# Side-chain recognition between a minibinder and an oxidoreductase domain

The surface covered by this binder is built from helices and adjoining loops, where leucines, prolines and tyrosines lie among charged side chains. It belongs to a bacterial pyruvate/ketoisovalerate oxidoreductase catalytic domain-containing protein, and the binder is a helical miniprotein of 79 residues. All structures and binding changes described here are computed predictions, not laboratory measurements.

Target sequence: MENNFYLIGVGGQGVISLGQILADYALKKGERVKFFKEVGMAQRGGPAHSEVRMGEVFGSRIPPLSADLVVVMELAEGLKTLELVKPGGMVILNKKKIYPLDLMVHPEKYPKEAEIAYLFEEAGAKLFWIDAGEIANEVGLPLAENIVLLGVITYLASLDKEIILTVLKENIPYEVEKNMAAFDRGYKIAEENKAEKEKGEA

Starting binder: VSERMEVLRAWSRAYYNLYMLMVELFATESALRGPLGGRDRREKEARAAELRRMIGAGERRLARLFAREDELKAEEADQ

Predicted structure:
């Protein structure tokens, strides 16, 4: 069995480090893993993505319609991923809008959440919305936005929580208590929201 | 892949591309408000004009894709 994770956002959001944690998880669990990473030519704020493929996989890149989980860390970047989502696959939509340079004076030009949601839903994806940045702020570690998302990923993809937590501590051995809190918040929200969604869609 | 799915993908790409054209236009216009040499100013003015034309074309393309997707969705609901 394979599990394909596509992570996309912009530089400075921890897109690559999130992918690295997932890759290290697979290694610690004793699974085969392929890890691809790409950052744009722009320094900070340019496009960034990573791909993590676990299990019996033969290439580092996820084929079209093969992503089991797409993690959209910056909303506009998600528009690039529609063709990757497996029918019935999951899309985590982080409520983060990182406006390039001078767009701040024209926020109405940023892609609308409702239209992004429509595109993914009509493509057959299951959506999970979260404001991971807000949660990271609440636990007192704004840089832990990607760790909140790691908690969501761990629940939604049924990853081994104890192995993930071990790998997290190995990769990020500072602010451990706050990083654990960030992880736990994401995990708990995913658990609660999935249970509520299943009731509403039955 | 169904025709409607092809249109949805085209819509998603066109939406992102339109957004990126707008980002470039705003950056170009911002640079034009600042100090520039005469050659650099002329080049940026030309690029801004080109970007406005491309944005207009992109908006029209999005409208056509939206209309086509809506039509195809209605056809699927009737089946």
């Amino acid at each position: 069995m394979e599990n394909n994770f596509y992570l996309i956002g912009v530089g400075g959001q921890g897109v690559i480090s999130l992918g690295q944690i997932l890759a290290d998880y697979a290694l610690k669990k004793g699974e085969r893993v392929k890890f691809f990473k790409e950052v744009g030519m722009a320094q900070r704020g340019g496009p960034a993505h990573s791909e993590v493929r676990m299990g019996e996989v033969f290439g580092s890149r996820i084929p079209p319609l093969s992503a089991d989980l797409v993690v959209v860390m910056e909303l506009a970047e998600g528009l690039k991923t529609l063709e990757l989502v497996k029918p019935g696959g999951m899309v985590i939509l982080n409520k983060k809008k990182i406006y390039p340079l001078d767009l701040m004076v024209h926020p109405e030009k940023y892609p609308k959440e409702a239209e992004i949601a429509y595109l993914f839903e009509e493509a057959g994806a299951k959506l999970f919305w979260i404001d991971a940045g807000e949660i990271a702020n609440e636990v007192g570690l704004p840089l832990a936005e990607n760790i909140v998302l790691l908690g969501v990923i761990t629940y939604l993809a049924s990853l081994d929580k104890e192995i993930i937590l071990t790998v997290l501590k190995e990769n990020i051995p500072y602010e451990v208590e706050k990083n654990m809190a960030a992880f736990d918040r994401g995990y708990k929200i995913a658990e609660e929201n999935k249970a509520e969604k299943e009731k509403g869609e039955a | 892949v169904s025709e409607r799915m092809e249109v949805l993908r085209a819509w998603s790409r066109a939406y992102y591309n339109l957004y990126m054209l707008m980002v470039e236009l705003f950056a170009t216009e911002s640079a034009l408000r600042g100090p520039l040499g005469g050659r650099d100013r002329r080049e940026k003015e030309a690029r801004a004009a080109e970007l406005r034309r491309m944005i207009g074309a992109g908006e029209r393309r999005l409208a056509r894709l939206f209309a086509r997707e809506d039509e195809l969705k209605a056809e699927e609901a009737d089946q």

Each design makes one mutation in the parent sequence, meaning the best binder up to that point.

## Design 1: R9H

The binder with R9H is predicted to outbind the parent sequence. Arg9, in its first helix, rests against target Glu83; histidine keeps that contact and also reaches target Leu82. A more compact side chain may suit this site, although the added contact need not be the cause. R9H is carried forward.

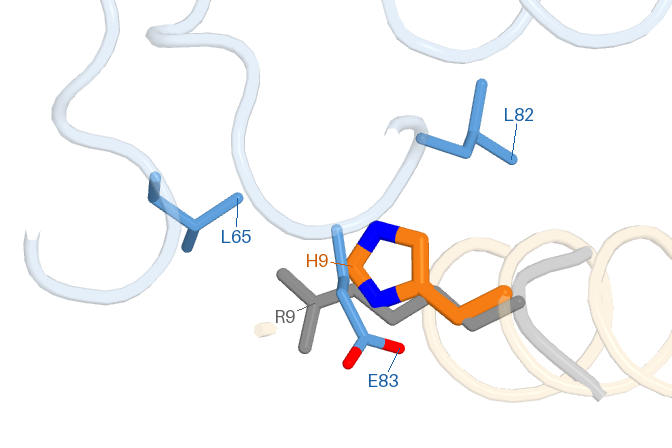
R9H beside target Leu65, Leu82 and Glu83, with the old side chain gray, the new one orange and target residues blue. Throughout, dashed lines are the polar contacts of just the one model drawn; a bond that most other predictions lack is treated as absent in the text.

## Design 2: L8V

According to the structural model, L8V decreases binding to the target. Both residues at this first-helix position touch target Glu122, and binder Arg13 gains packing against target Glu83, so the contacts do not explain the loss. The shorter, β-branched valine may fill the space less well. Leu8 stays.

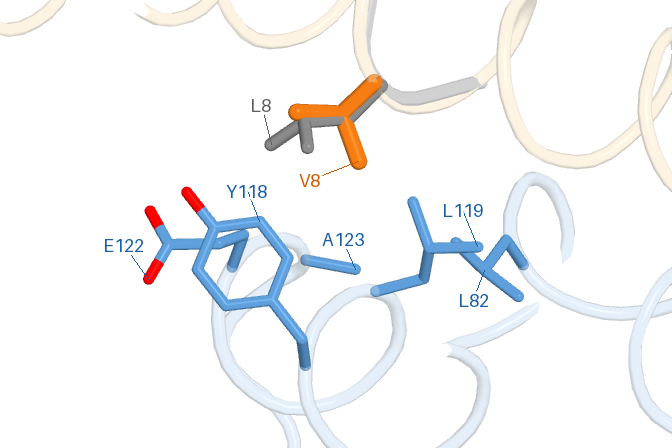
L8V with target Leu82, Tyr118, Leu119, Glu122 and Ala123.

## Design 3: R13K

R13K leaves predicted binding roughly flat against the parent sequence. Arg13 of the first helix forms a salt bridge with target Glu83, and lysine does the same. Either positive group appears adequate, and the parent keeps Arg13.

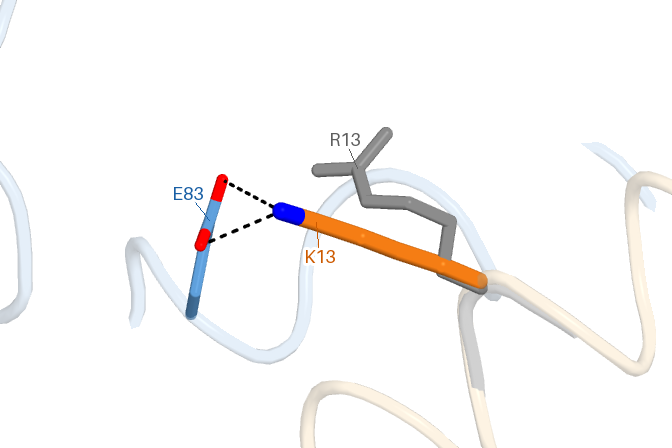
R13K with target Glu83.

## Design 4: A27G

Modelled binding after A27G is on par with that of the parent sequence. Removing this first-helix methyl group nearly ends its contact with target Asp102, and binder Ser30 loses its hydrogen bond to the same aspartate. These contacts seem to contribute little. The mutation is not adopted.

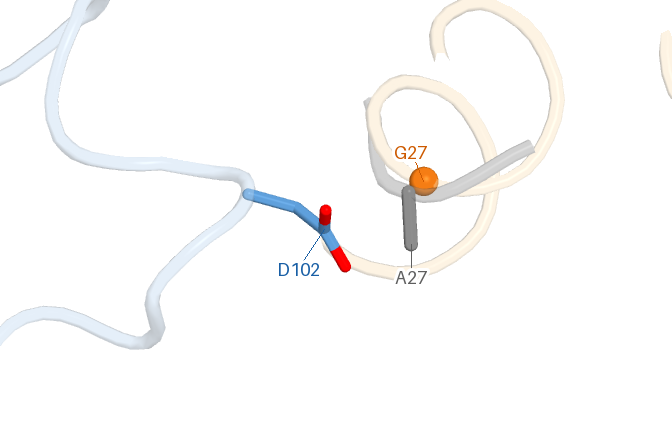
A27G with target Asp102.

## Design 5: K73I

With K73I, predicted affinity is greatly diminished. Lys73, in the binder's second helix, forms a salt bridge with target Glu122, whereas isoleucine only grazes target Tyr118. Binder Phe26 also loses contact with target Asp102. Binder Glu69 no longer sits near the like charge of Glu122, but losing the ion pair probably outweighs that relief. Lys73 is kept.

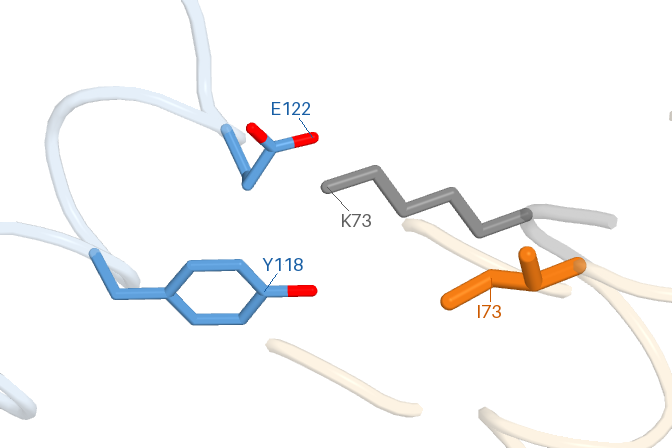
K73I with target Tyr118 and Glu122.

## Design 6: K73Y

With K73Y, the binder is expected to bind far less tightly. The salt bridge to target Glu122 gives way to a glancing contact, and binder Met22 loses its packing against target Lys109. Since neither an aliphatic nor an aromatic residue substitutes for lysine, positive charge is the likely requirement. The parent is unchanged.

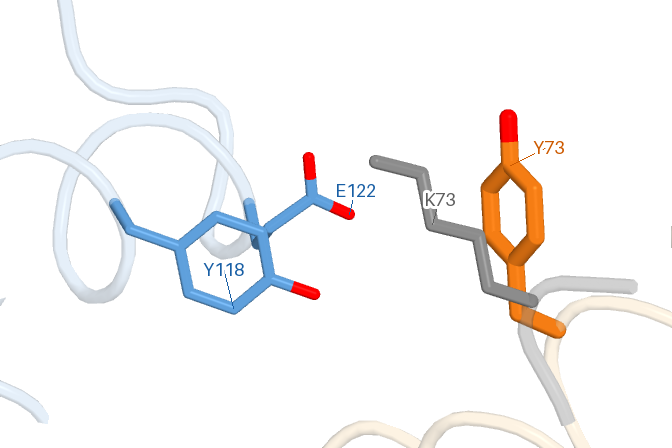
K73Y with target Tyr118 and Glu122.

## Design 7: M5Q

The binder with M5Q roughly matches the parent sequence in predicted binding. Met5, early in the first helix, lies against target Ala123, while glutamine instead hydrogen-bonds to the backbone of target Glu122. The polar interaction may compensate for the nonpolar one. Met5 remains.

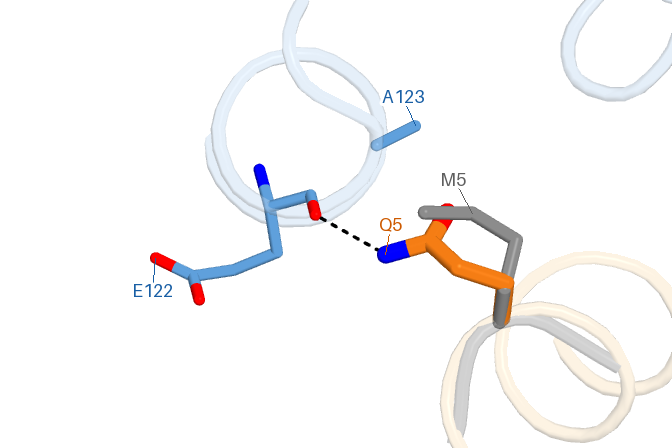
M5Q with target Glu122 and Ala123.

## Design 8: L8Y

In the model, L8Y sharply decreases binding. Binder Leu8 sits against target Glu122, but the tyrosine variant cannot be placed reliably, so its contacts are unknown. The ring may be too large; together with the valine result, this suggests a space fitted to leucine's size and shape. Leu8 is retained.

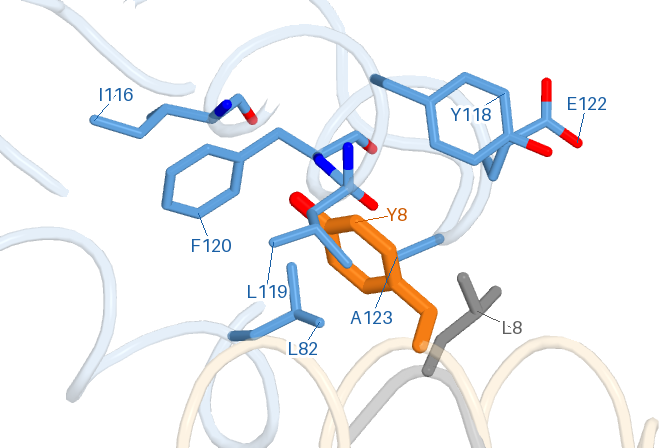
L8Y laid onto the parent's pose, with target Leu82, Ile116, Tyr118, Leu119, Phe120, Glu122 and Ala123.

## Design 9: S12K

S12K sends computed binding far below that of the parent sequence. Ser12 of the first helix hydrogen-bonds to the backbone of target Leu79 and touches target Leu82. No dependable arrangement of the complex emerges with lysine. A long, charged side chain plausibly has no room among these leucines, and Ser12 stays.

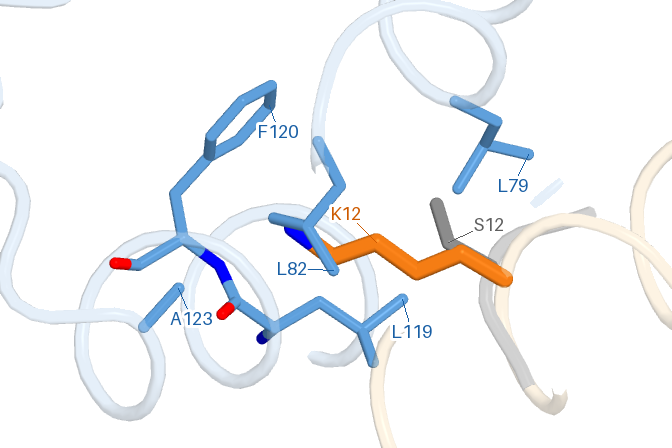
S12K laid onto the parent's pose, with target Leu79, Leu82, Leu119, Phe120 and Ala123.

## Design 10: Y16I

Predicted binding after Y16I is much worse than that of the parent sequence. Tyr16, in the first helix, lies across target Ala76, Glu77, Leu79 and Lys80 and hydrogen-bonds to Glu77. With isoleucine, the binder's position becomes uncertain. The broad ring and its hydroxyl are lost together, so either or both may matter. Tyr16 is kept.

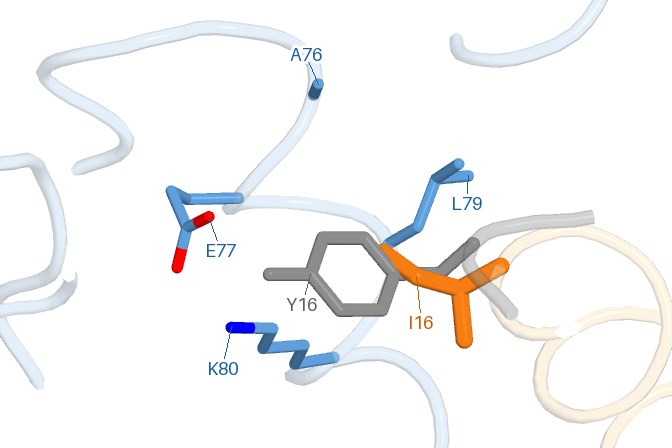
Y16I with target Ala76, Glu77, Leu79 and Lys80.

## Design 11: M22W

With M22W, predicted affinity improves over the parent sequence. Methionine and tryptophan at this first-helix position both contact target Lys109, while binder Tyr15 loses a hydrogen bond to target Glu115 in the variant. The contacts alone do not explain the gain, but an aromatic face may offer the lysine a better surface to lie on. M22W is carried forward alongside R9H.

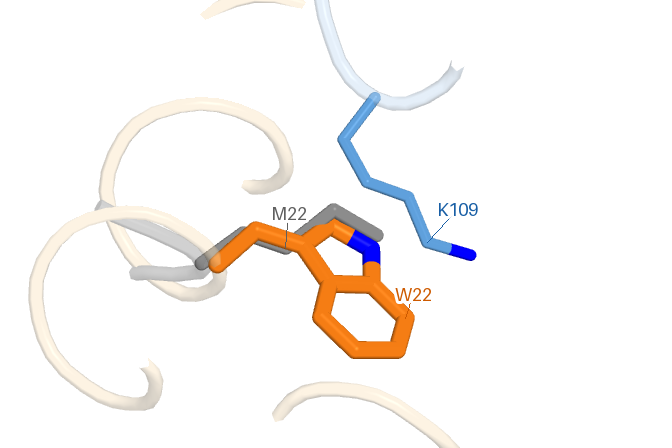
M22W with target Lys109.

## Design 12: E69Y

With E69Y, the binder is expected to bind about as tightly as its parent. Glu69 of the second helix touches and hydrogen-bonds to target Tyr118, but lies near the like charge of target Glu122. Tyrosine contacts both and moves the hydrogen bond to Glu122, while binder Leu8 gains contacts with target Leu82, Leu119 and Ala123. These apparent advantages bring no clear net gain, and Glu69 remains.

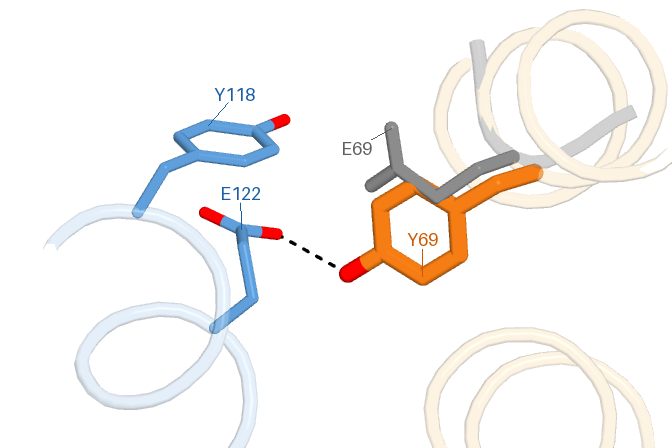
E69Y with target Tyr118 and Glu122.

## Design 13: D70N

The binder with D70N is predicted to roughly match the parent sequence. Neither aspartate nor asparagine at this second-helix position makes a lasting contact with the target, which probably explains why removing the charge matters so little. The parent keeps Asp70.

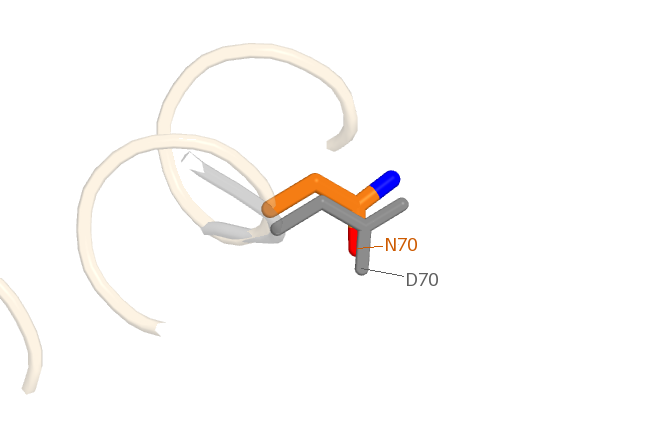
D70N, with no target residue close enough to be drawn.

## Design 14: H9I

According to the model, H9I leaves binding essentially unaffected. Binder His9 touches target Leu82 and Glu83, whereas isoleucine keeps only Glu83. The earlier gain therefore seems to owe more to replacing the long, charged arginine than to reaching Leu82. His9 stays.

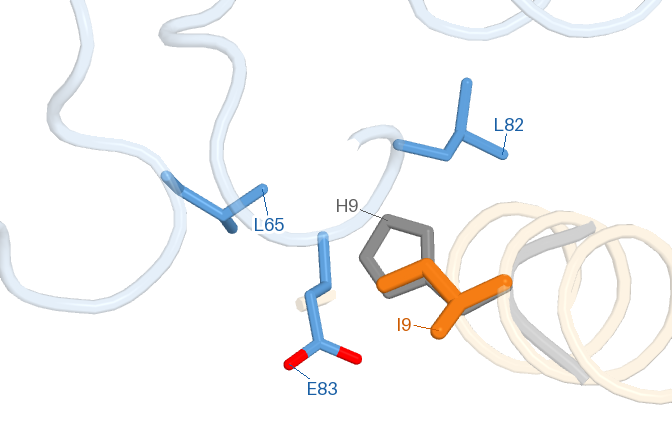
H9I with target Leu65, Leu82 and Glu83.

## Design 15: W22Y

W22Y holds computed binding about level with the parent sequence. Tyrosine preserves the packing of binder Trp22 against target Lys109 and adds a hydrogen bond to it, without evident benefit. The aromatic ring they share is the likeliest advantage over methionine. Trp22 is retained.

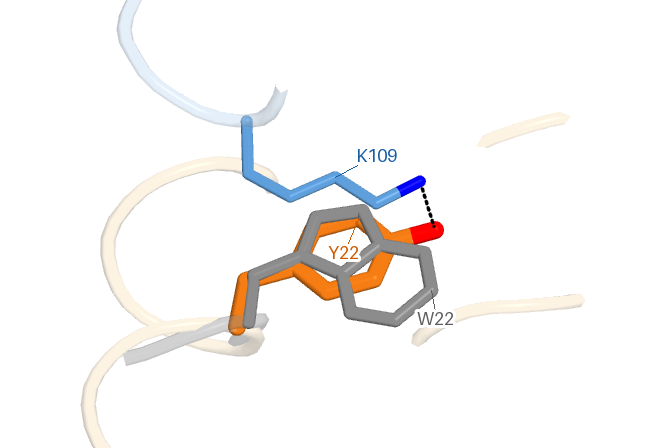
W22Y with target Lys109.

## Design 16: S12T

Modelled binding after S12T is worse than that of the parent sequence. Threonine contacts target Leu79, Leu82 and Leu119 but lacks serine's hydrogen bond to the Leu79 backbone. Binder Trp11 also gains contact with target Glu115. The added methyl group may force the hydroxyl out of position, which would agree with the lysine result in suggesting a cramped site. Ser12 is kept.

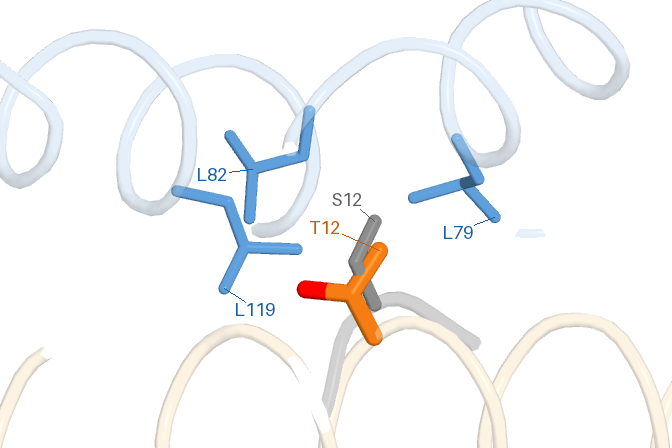
S12T with target Leu79, Leu82 and Leu119.

## The resulting binder: R9H and M22W

The best design of the series carries R9H and M22W. Its predicted binding is far better than that of the starting binder, and its interface is modelled with confidence.

Final binder: VSERMEVLHAWSRAYYNLYMLWVELFATESALRGPLGGRDRREKEARAAELRRMIGAGERRLARLFAREDELKAEEADQ

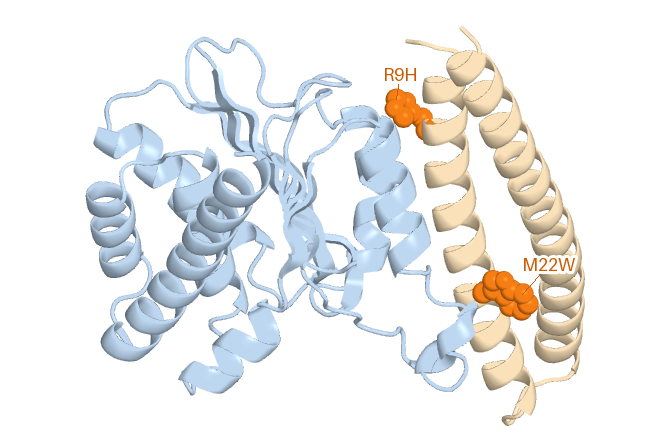
The whole final complex, with the target pale blue, the binder pale orange and the side chains changed by R9H and M22W as orange spheres.

## What this target wants from a binder

The predictions favor an interface carried by binder Leu8, Ser12 and Tyr16 on the first helix and Lys73 on the second. Position 8 prefers leucine to smaller valine or larger tyrosine. Position 12 suits a small side chain whose hydroxyl reaches the backbone of target Leu79, and position 16 a broad ring that can hydrogen-bond to target Glu77. Position 73 appears to need a positive charge opposite target Glu122. Binder Tyr15, Tyr19 and Phe26 also make broad contacts, though no mutation tests them.

The predictions further favor an aromatic residue at binder position 22, against target Lys109, and histidine or isoleucine over arginine at position 9. Positions 5, 13, 27, 69 and 70 each tolerate the one substitution examined. The changes to avoid, by these predictions, are added bulk at positions 8 and 12, loss of the tyrosine at 16 and loss of the charge at 73. Additional contacts alone are a poor guide to predicted affinity, especially when they come at the cost of the backbone hydrogen bond made by Ser12.